# Editing a minibinder against prefoldin subunit beta

The target is prefoldin subunit beta from Candidatus Lokiarchaeota.

Target sequence: MTINPNDISPELREKLMNLQNLQNNLEFIVNQRIQLESQLRETELAIEELEKTDPDEIVYKSIGGIMVKSSKDKLLSEKKNAKTTSEMRVKTLKQKEERTRNQLQQLSQTLQSELQQQSA

Starting binder: PPPEESEEDEEKLETLSSKSDTLMEQIYETDSSREKLALLIKRLSILAQMVQISKYSGPVFSEELSEILKLFS

Every structure and every effect on binding described here comes from computation rather than experiment.

## Trial 1: Q52S+G58T+L69S+L71F

Predicted binding of the Q52S+G58T+L69S+L71F variant roughly parallels that of the reference, the best design so far, which for now remains the starting binder. The larger F71 reaches beyond target I3 to T2 and I8, while S69 gives up leucine's packing against target L16 and Q20. S52 trades glutamine's broader contacts for a hydrogen bond to target R101, and T58 finds no steady partner. The binder shifts, and gains and losses may simply cancel.

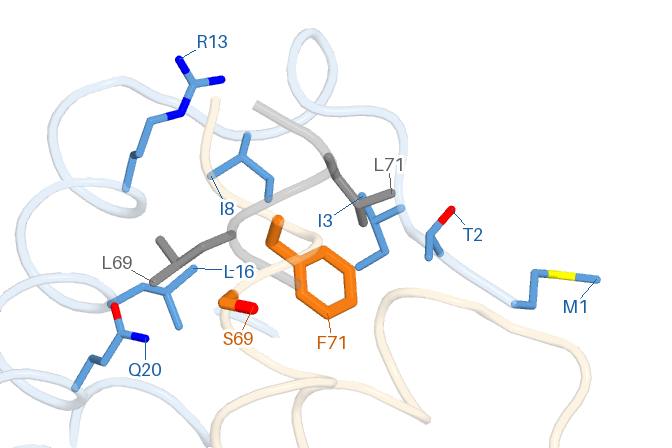
L71F and L69S near target T2, I3, I8, L16 and Q20, with old side chains gray, new ones orange and target residues blue. Here and below, any dashes link polar atoms that lie close in one sampled model; the discussion ignores those that don't recur across predictions.

## Trial 2: R34K+L40F+Q52L+I68P

The R34K+L40F+Q52L+I68P variant's computed affinity is far lower than the reference's. No reliable bound arrangement emerges, so its contacts are unknown. Leucine cannot reproduce the hydrogen bond from binder Q52 to target N102, and proline at 68 could disrupt the binder's third helix, but neither edit is tested alone.

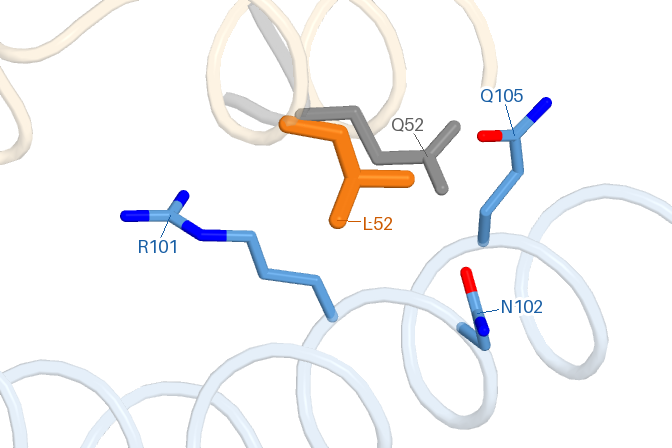
Q52L beside target R101, N102 and Q105, with the variant laid onto the reference pose.

## Trial 3: S33E+L44Y

With S33E+L44Y, modelled binding deteriorates relative to the reference, and the binder's placement becomes uncertain. In the reference, binder S33 hydrogen-bonds to target D7 and the backbone of N4, while binder L44 rests on target L19. Glutamate would bring a longer, negatively charged side chain near that aspartate, a plausible source of repulsion.

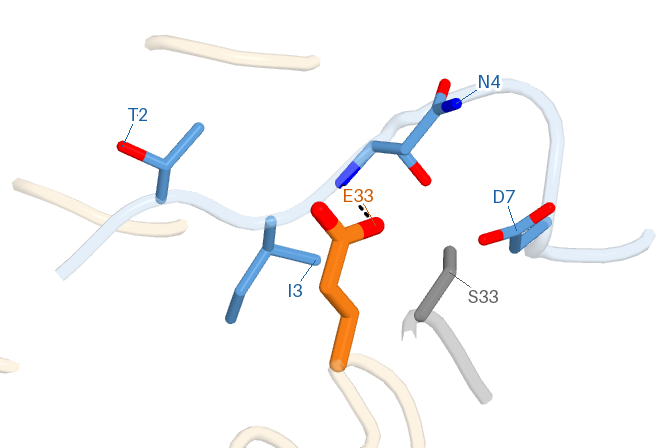
S33E with target T2, I3, N4 and D7.

## Trial 4: L37R+G58T+L71I

The binding prediction for L37R+G58T+L71I is a loss. R37 gains a hydrogen bond to the backbone of target D7 but drops leucine's hydrophobic contact with target L12. T58 meets target E27, and I71 stays on target I3. As the pose moves, binder S33, R34 and K36 lose contacts near the target's N-terminus, which may outweigh the additions.

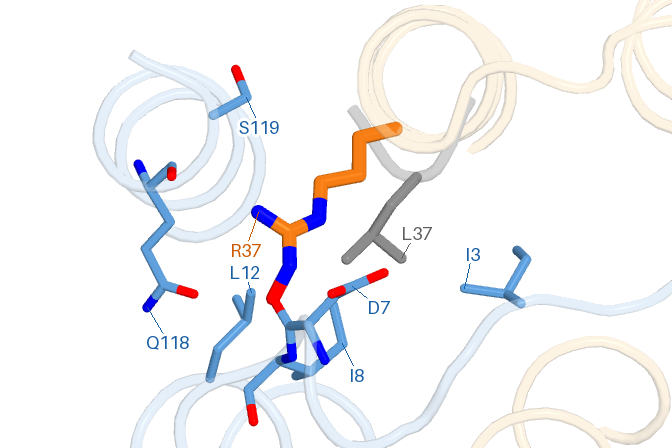
L37R among target I3, D7, I8 and L12.

## Trial 5: A38K+S45A

With A38K+S45A present, the binder's hold is predicted to tighten, and this variant becomes the reference. Alanine at 38 only grazes target L115, whereas lysine's long hydrocarbon stem packs against it. A45 still sits against target S108 and Q112 without serine's hydrogen bond, and alanine generally suits a helix better. Either edit could be responsible. Farther away, the backbone of binder K55 gains hydrogen bonds to target R33 and R101, and that of binder Y56 to the same R101.

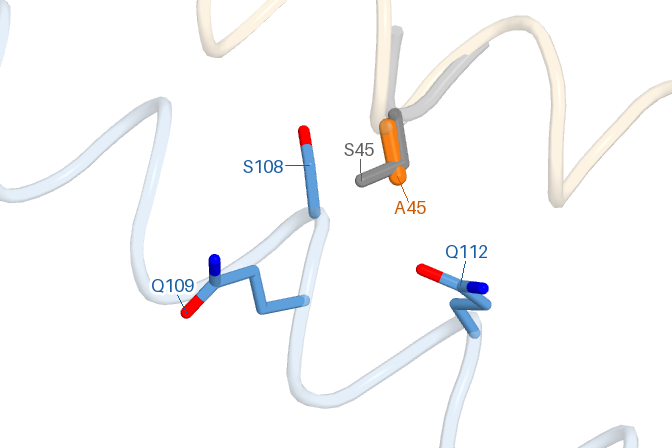
S45A facing target S108, Q109 and Q112.

## Trial 6: S33M+A45S

The S33M+A45S variant underperforms the reference in predicted binding. M33 leans on target I3 but forfeits serine's hydrogen bonds to target N4 and D7. The binder repositions, and the restored S45 makes no lasting contact where alanine meets target S108 and Q112. Both changes could contribute.

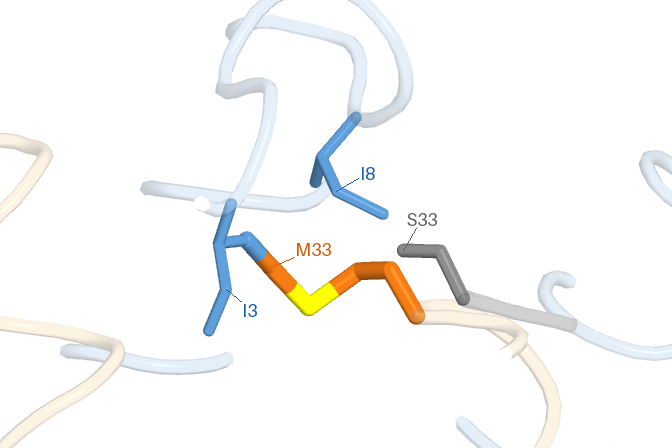
S33M near target I3 and I8, with the old binder laid onto the new pose.

## Trial 7: K55L+L65M

Compared with the reference, K55L+L65M has much lower expected affinity, and no dependable complex is obtained. Binder L65 normally lies against target L19 and Q20, where flexible methionine might fit less snugly. Binder K55 bonds to the target through its backbone, so any harm from leucine may be indirect, perhaps through the shape of the loop.

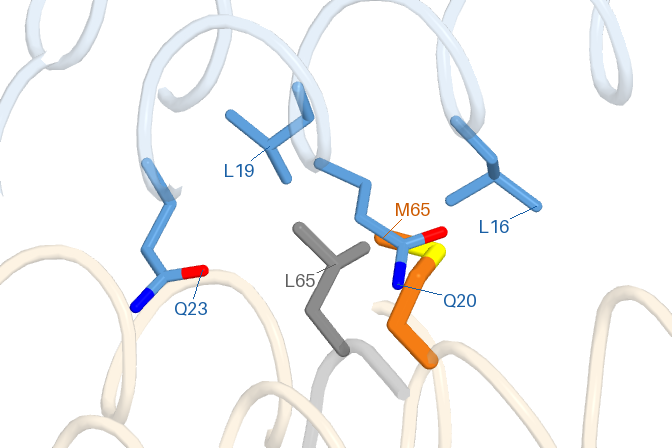
L65M with target L16, L19, Q20 and Q23.

## Trial 8: Y28I+K36E+L37N+S54K

For Y28I+K36E+L37N+S54K, computed binding deteriorates sharply, leaving no trustworthy pose. Binder Y28 and S54 have little contact to lose, but K36 packs against target I3, and binder L37 against target D7 and L12. Reversing a charge near that aspartate and making the leucine site polar both look unfavorable, though their effects cannot be separated.

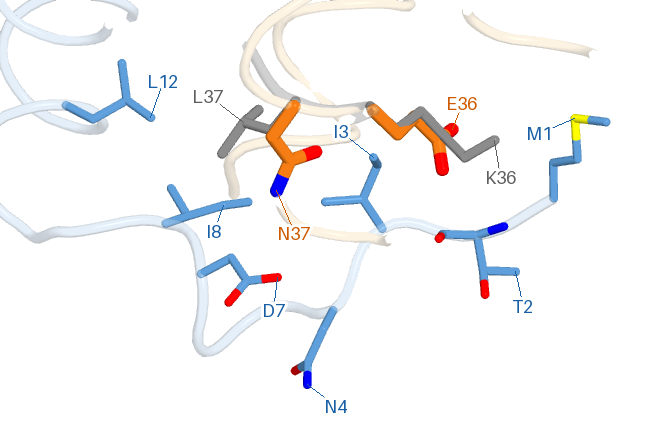
L37N and K36E near target I3, D7 and L12, with the variant laid onto the reference pose.

## Trial 9: Y28E+L37F+L65T

The predicted result for Y28E+L37F+L65T is a large loss of binding. The variant cannot be placed with confidence, so only the old contacts offer clues. Phenylalanine at 37 may be too bulky beside target D7 and L12, while threonine at 65 offers less hydrophobic surface to target L19. E28 replaces a residue with no steady partner on the target.

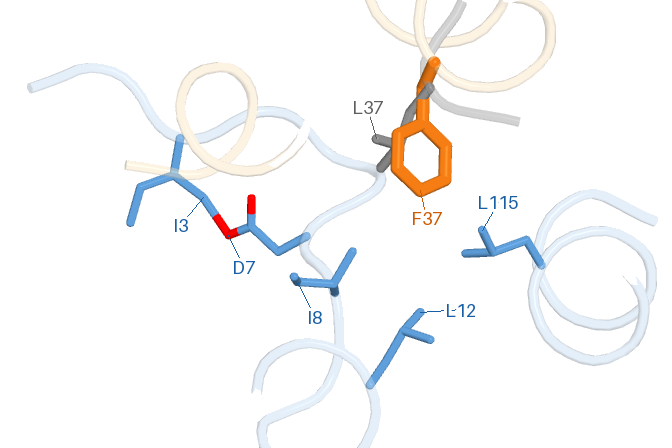
L37F among target I3, D7, I8, L12 and L115.

## Trial 10: Y28R+L37V+V51I+G58H

Given Y28R+L37V+V51I+G58H, the binder's hold is expected to loosen. The shorter V37 touches target I8 instead of D7 and L12. I51 adds packing against target R101 and L104, while binder R28 and H58 contribute little contact. Elsewhere, binder K38 leaves target L115, and the binder's loop loses hydrogen bonds to target Q23 and E27. The extra packing apparently fails to compensate.

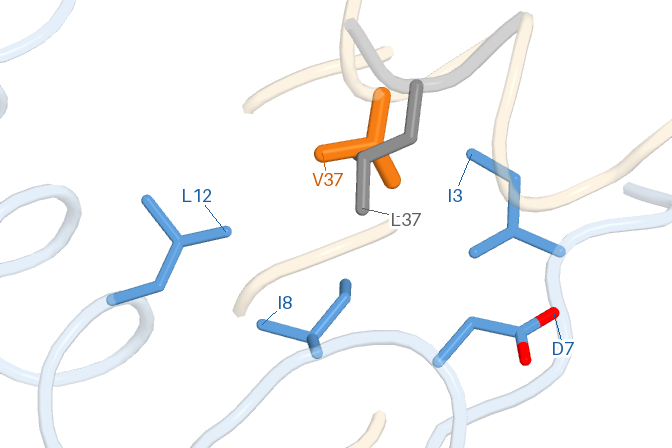
L37V with target I3, D7, I8 and L12.

## Trial 11: K38R+L44Y+A48S+S62P

The K38R+L44Y+A48S+S62P variant outperforms the reference in modelled binding and takes its place. In a shifted pose, R38 keeps target L115 and extends to Q112 and Q116. Where L44 only brushes the target, tyrosine packs against target L19 and Q23 and hydrogen-bonds to the latter, a natural match for a partly oily, partly polar patch. S48 and P62 both lose their predecessors' contacts, so the two larger side chains seem the likelier contributors.

L44Y also appears in trial 3. The contrast casts suspicion on S33E there, although the surrounding sequence differs too.

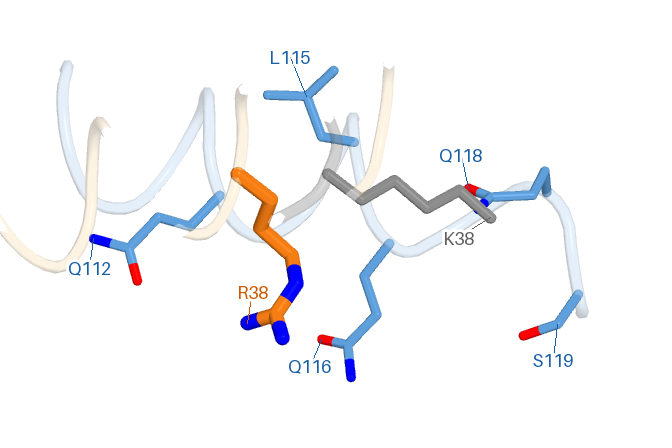
K38R alongside target Q112, L115 and Q116.

## Trial 12: R34M+K42A+V51A

Predicted affinity is higher for R34M+K42A+V51A than for the reference, so these edits carry forward. M34 lies against target D7, abandoning arginine's contacts with target E114 and L115. A42 still meets target Q112, suggesting that lysine's length is unnecessary, and A51 just skims target R101. The benefit may arise elsewhere: binder K36 gains a hydrogen bond to the backbone of target M1, binder L37 reaches target I3, and binder Y44 picks up target L104.

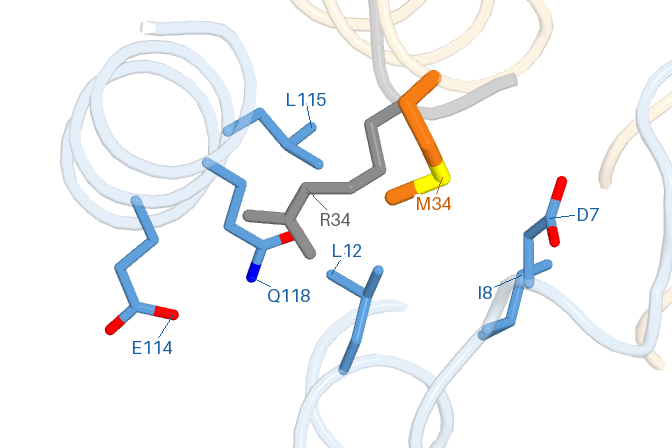
R34M with target D7, E114 and L115.

## Trial 13: I41R+Y44F+V60D+L69F

With I41R+Y44F+V60D+L69F, predicted binding deteriorates greatly, and the bound geometry is unresolved. Arginine puts a charge where binder I41 meets target L16 and Q112, and F44 lacks the hydroxyl for bonding to target Q23. D60 could also repel target E27, while F69 adds bulk beside target L16, M17 and Q20. Any of these might matter.

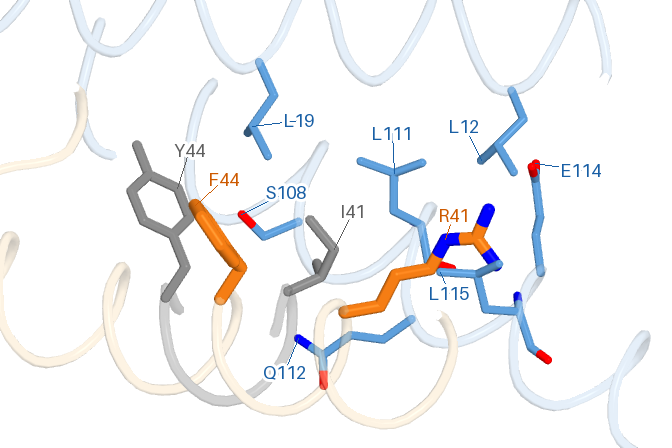
I41R and Y44F near target L19, L111, Q112 and L115, with the variant laid onto the reference pose.

## Trial 14: S33P+K55L

The computed verdict on S33P+K55L is a large loss of binding. P33 touches target M1 and I3 but lacks serine's hydrogen bond to the backbone of target N4, and nearby binder M34 and K36 lose contacts too. At binder position 55, the backbone hydrogen bond to target R33 disappears. Leucine has the same backbone atoms as lysine, so the loop probably sits differently.

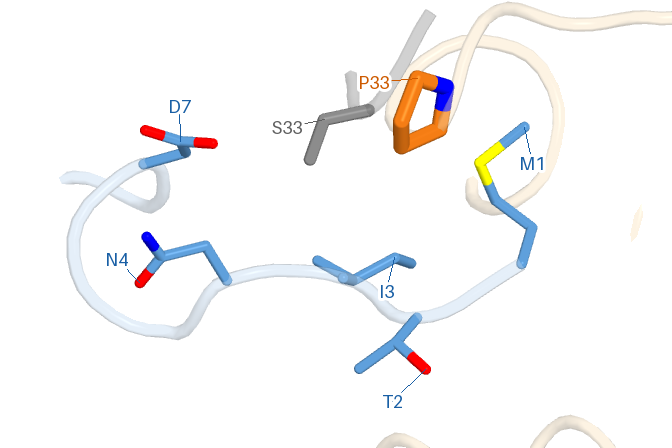
S33P beside target M1, I3, N4 and D7.

## Trial 15: I41M+K55L+L69N

With I41M+K55L+L69N in place, the modelled hold loosens considerably. M41 leaves target L16 and spreads across L19, S108, L111, Q112 and L115 as the binder moves. N69 hydrogen-bonds to target Q20 but surrenders leucine's packing on target L16 and M17, and L55 again lacks the bond to target R33. The wider reach of methionine seemingly cannot make up for these losses.

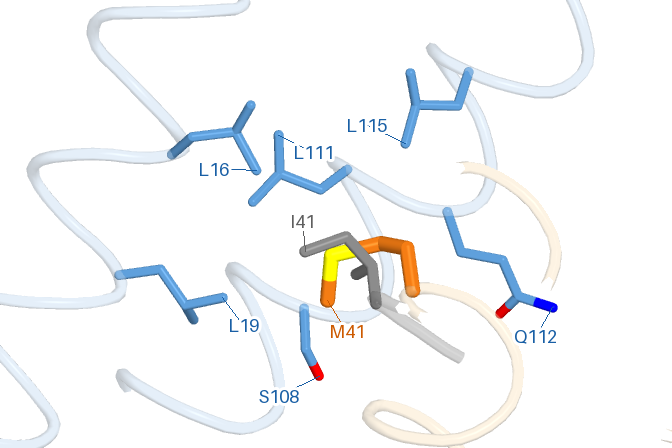
I41M among target L16, L19, S108, L111, Q112 and L115.

## Trial 16: I41M+P62R+K70A

The I41M+P62R+K70A variant underperforms the reference by a wide margin in predicted binding. M41 makes the same broad contacts as in trial 15, R62 forms a salt bridge with target E27, and binder position 70 has no steady contact before or after. However, the pose shifts again, pulling binder M34 off target D7 and binder K36 off target M1 and I3. Methionine may fit locally at the expense of the wider interface, though it is never tested alone.

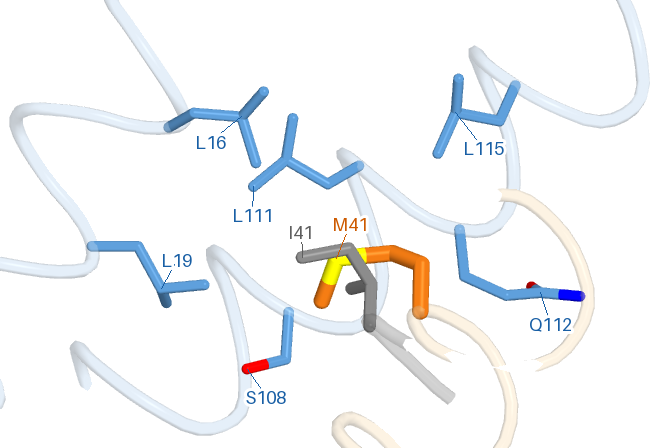
I41M with target L16, L19, S108, L111, Q112 and L115.

## The resulting design and what the target wants

The best design is the one from trial 12, predicted to bind far better than the starting binder and with a confidently modelled interface. Relative to the start, it carries R34M+A38R+K42A+L44Y+S45A+A48S+V51A+S62P.

Final binder: PPPEESEEDEEKLETLSSKSDTLMEQIYETDSSMEKLRLLIARYAILSQMAQISKYSGPVFPEELSEILKLFS

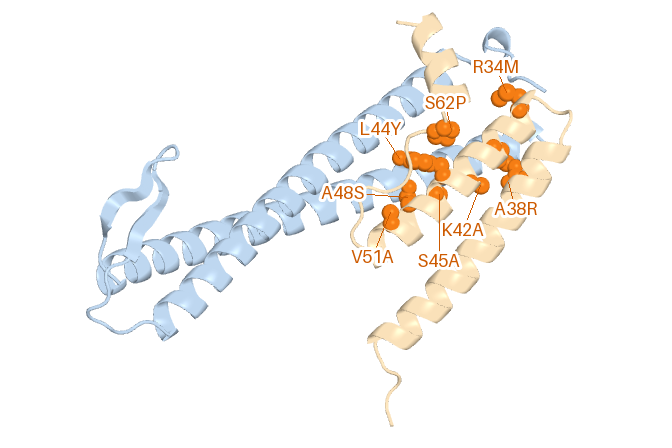
The whole final complex, with the target pale blue, the binder pale orange and side chains that differ from the start as orange spheres.

Because the edits come in groups, preferences at single positions are inferences. Along the binder's second helix, the predictions favor moderately sized hydrophobic residues, L37 and I41, against target L16 and its surroundings. They also favor a long lysine or arginine at 38 to reach target L115, tyrosine at 44 for target L19, Q23 and L104, and small alanines at 42 and 45. Binder S33, M34 and K36 hold the target's N-terminal stretch through packing and hydrogen bonds to its backbone.

The binder's loop from K55 to P59 offers backbone hydrogen bonds to target Q23, R33 and R101, so its shape seems worth preserving. Beyond it, hydrophobic binder residues F61, I68, L69, L71 and F72 cover target residues from I3 to Q20.

The predictions lean against replacing binder S33, L37 or I41, putting leucine at 55, or adding proline to the contacting helices. They favor keeping the whole interface seated over gaining a salt bridge or extra packing in one spot.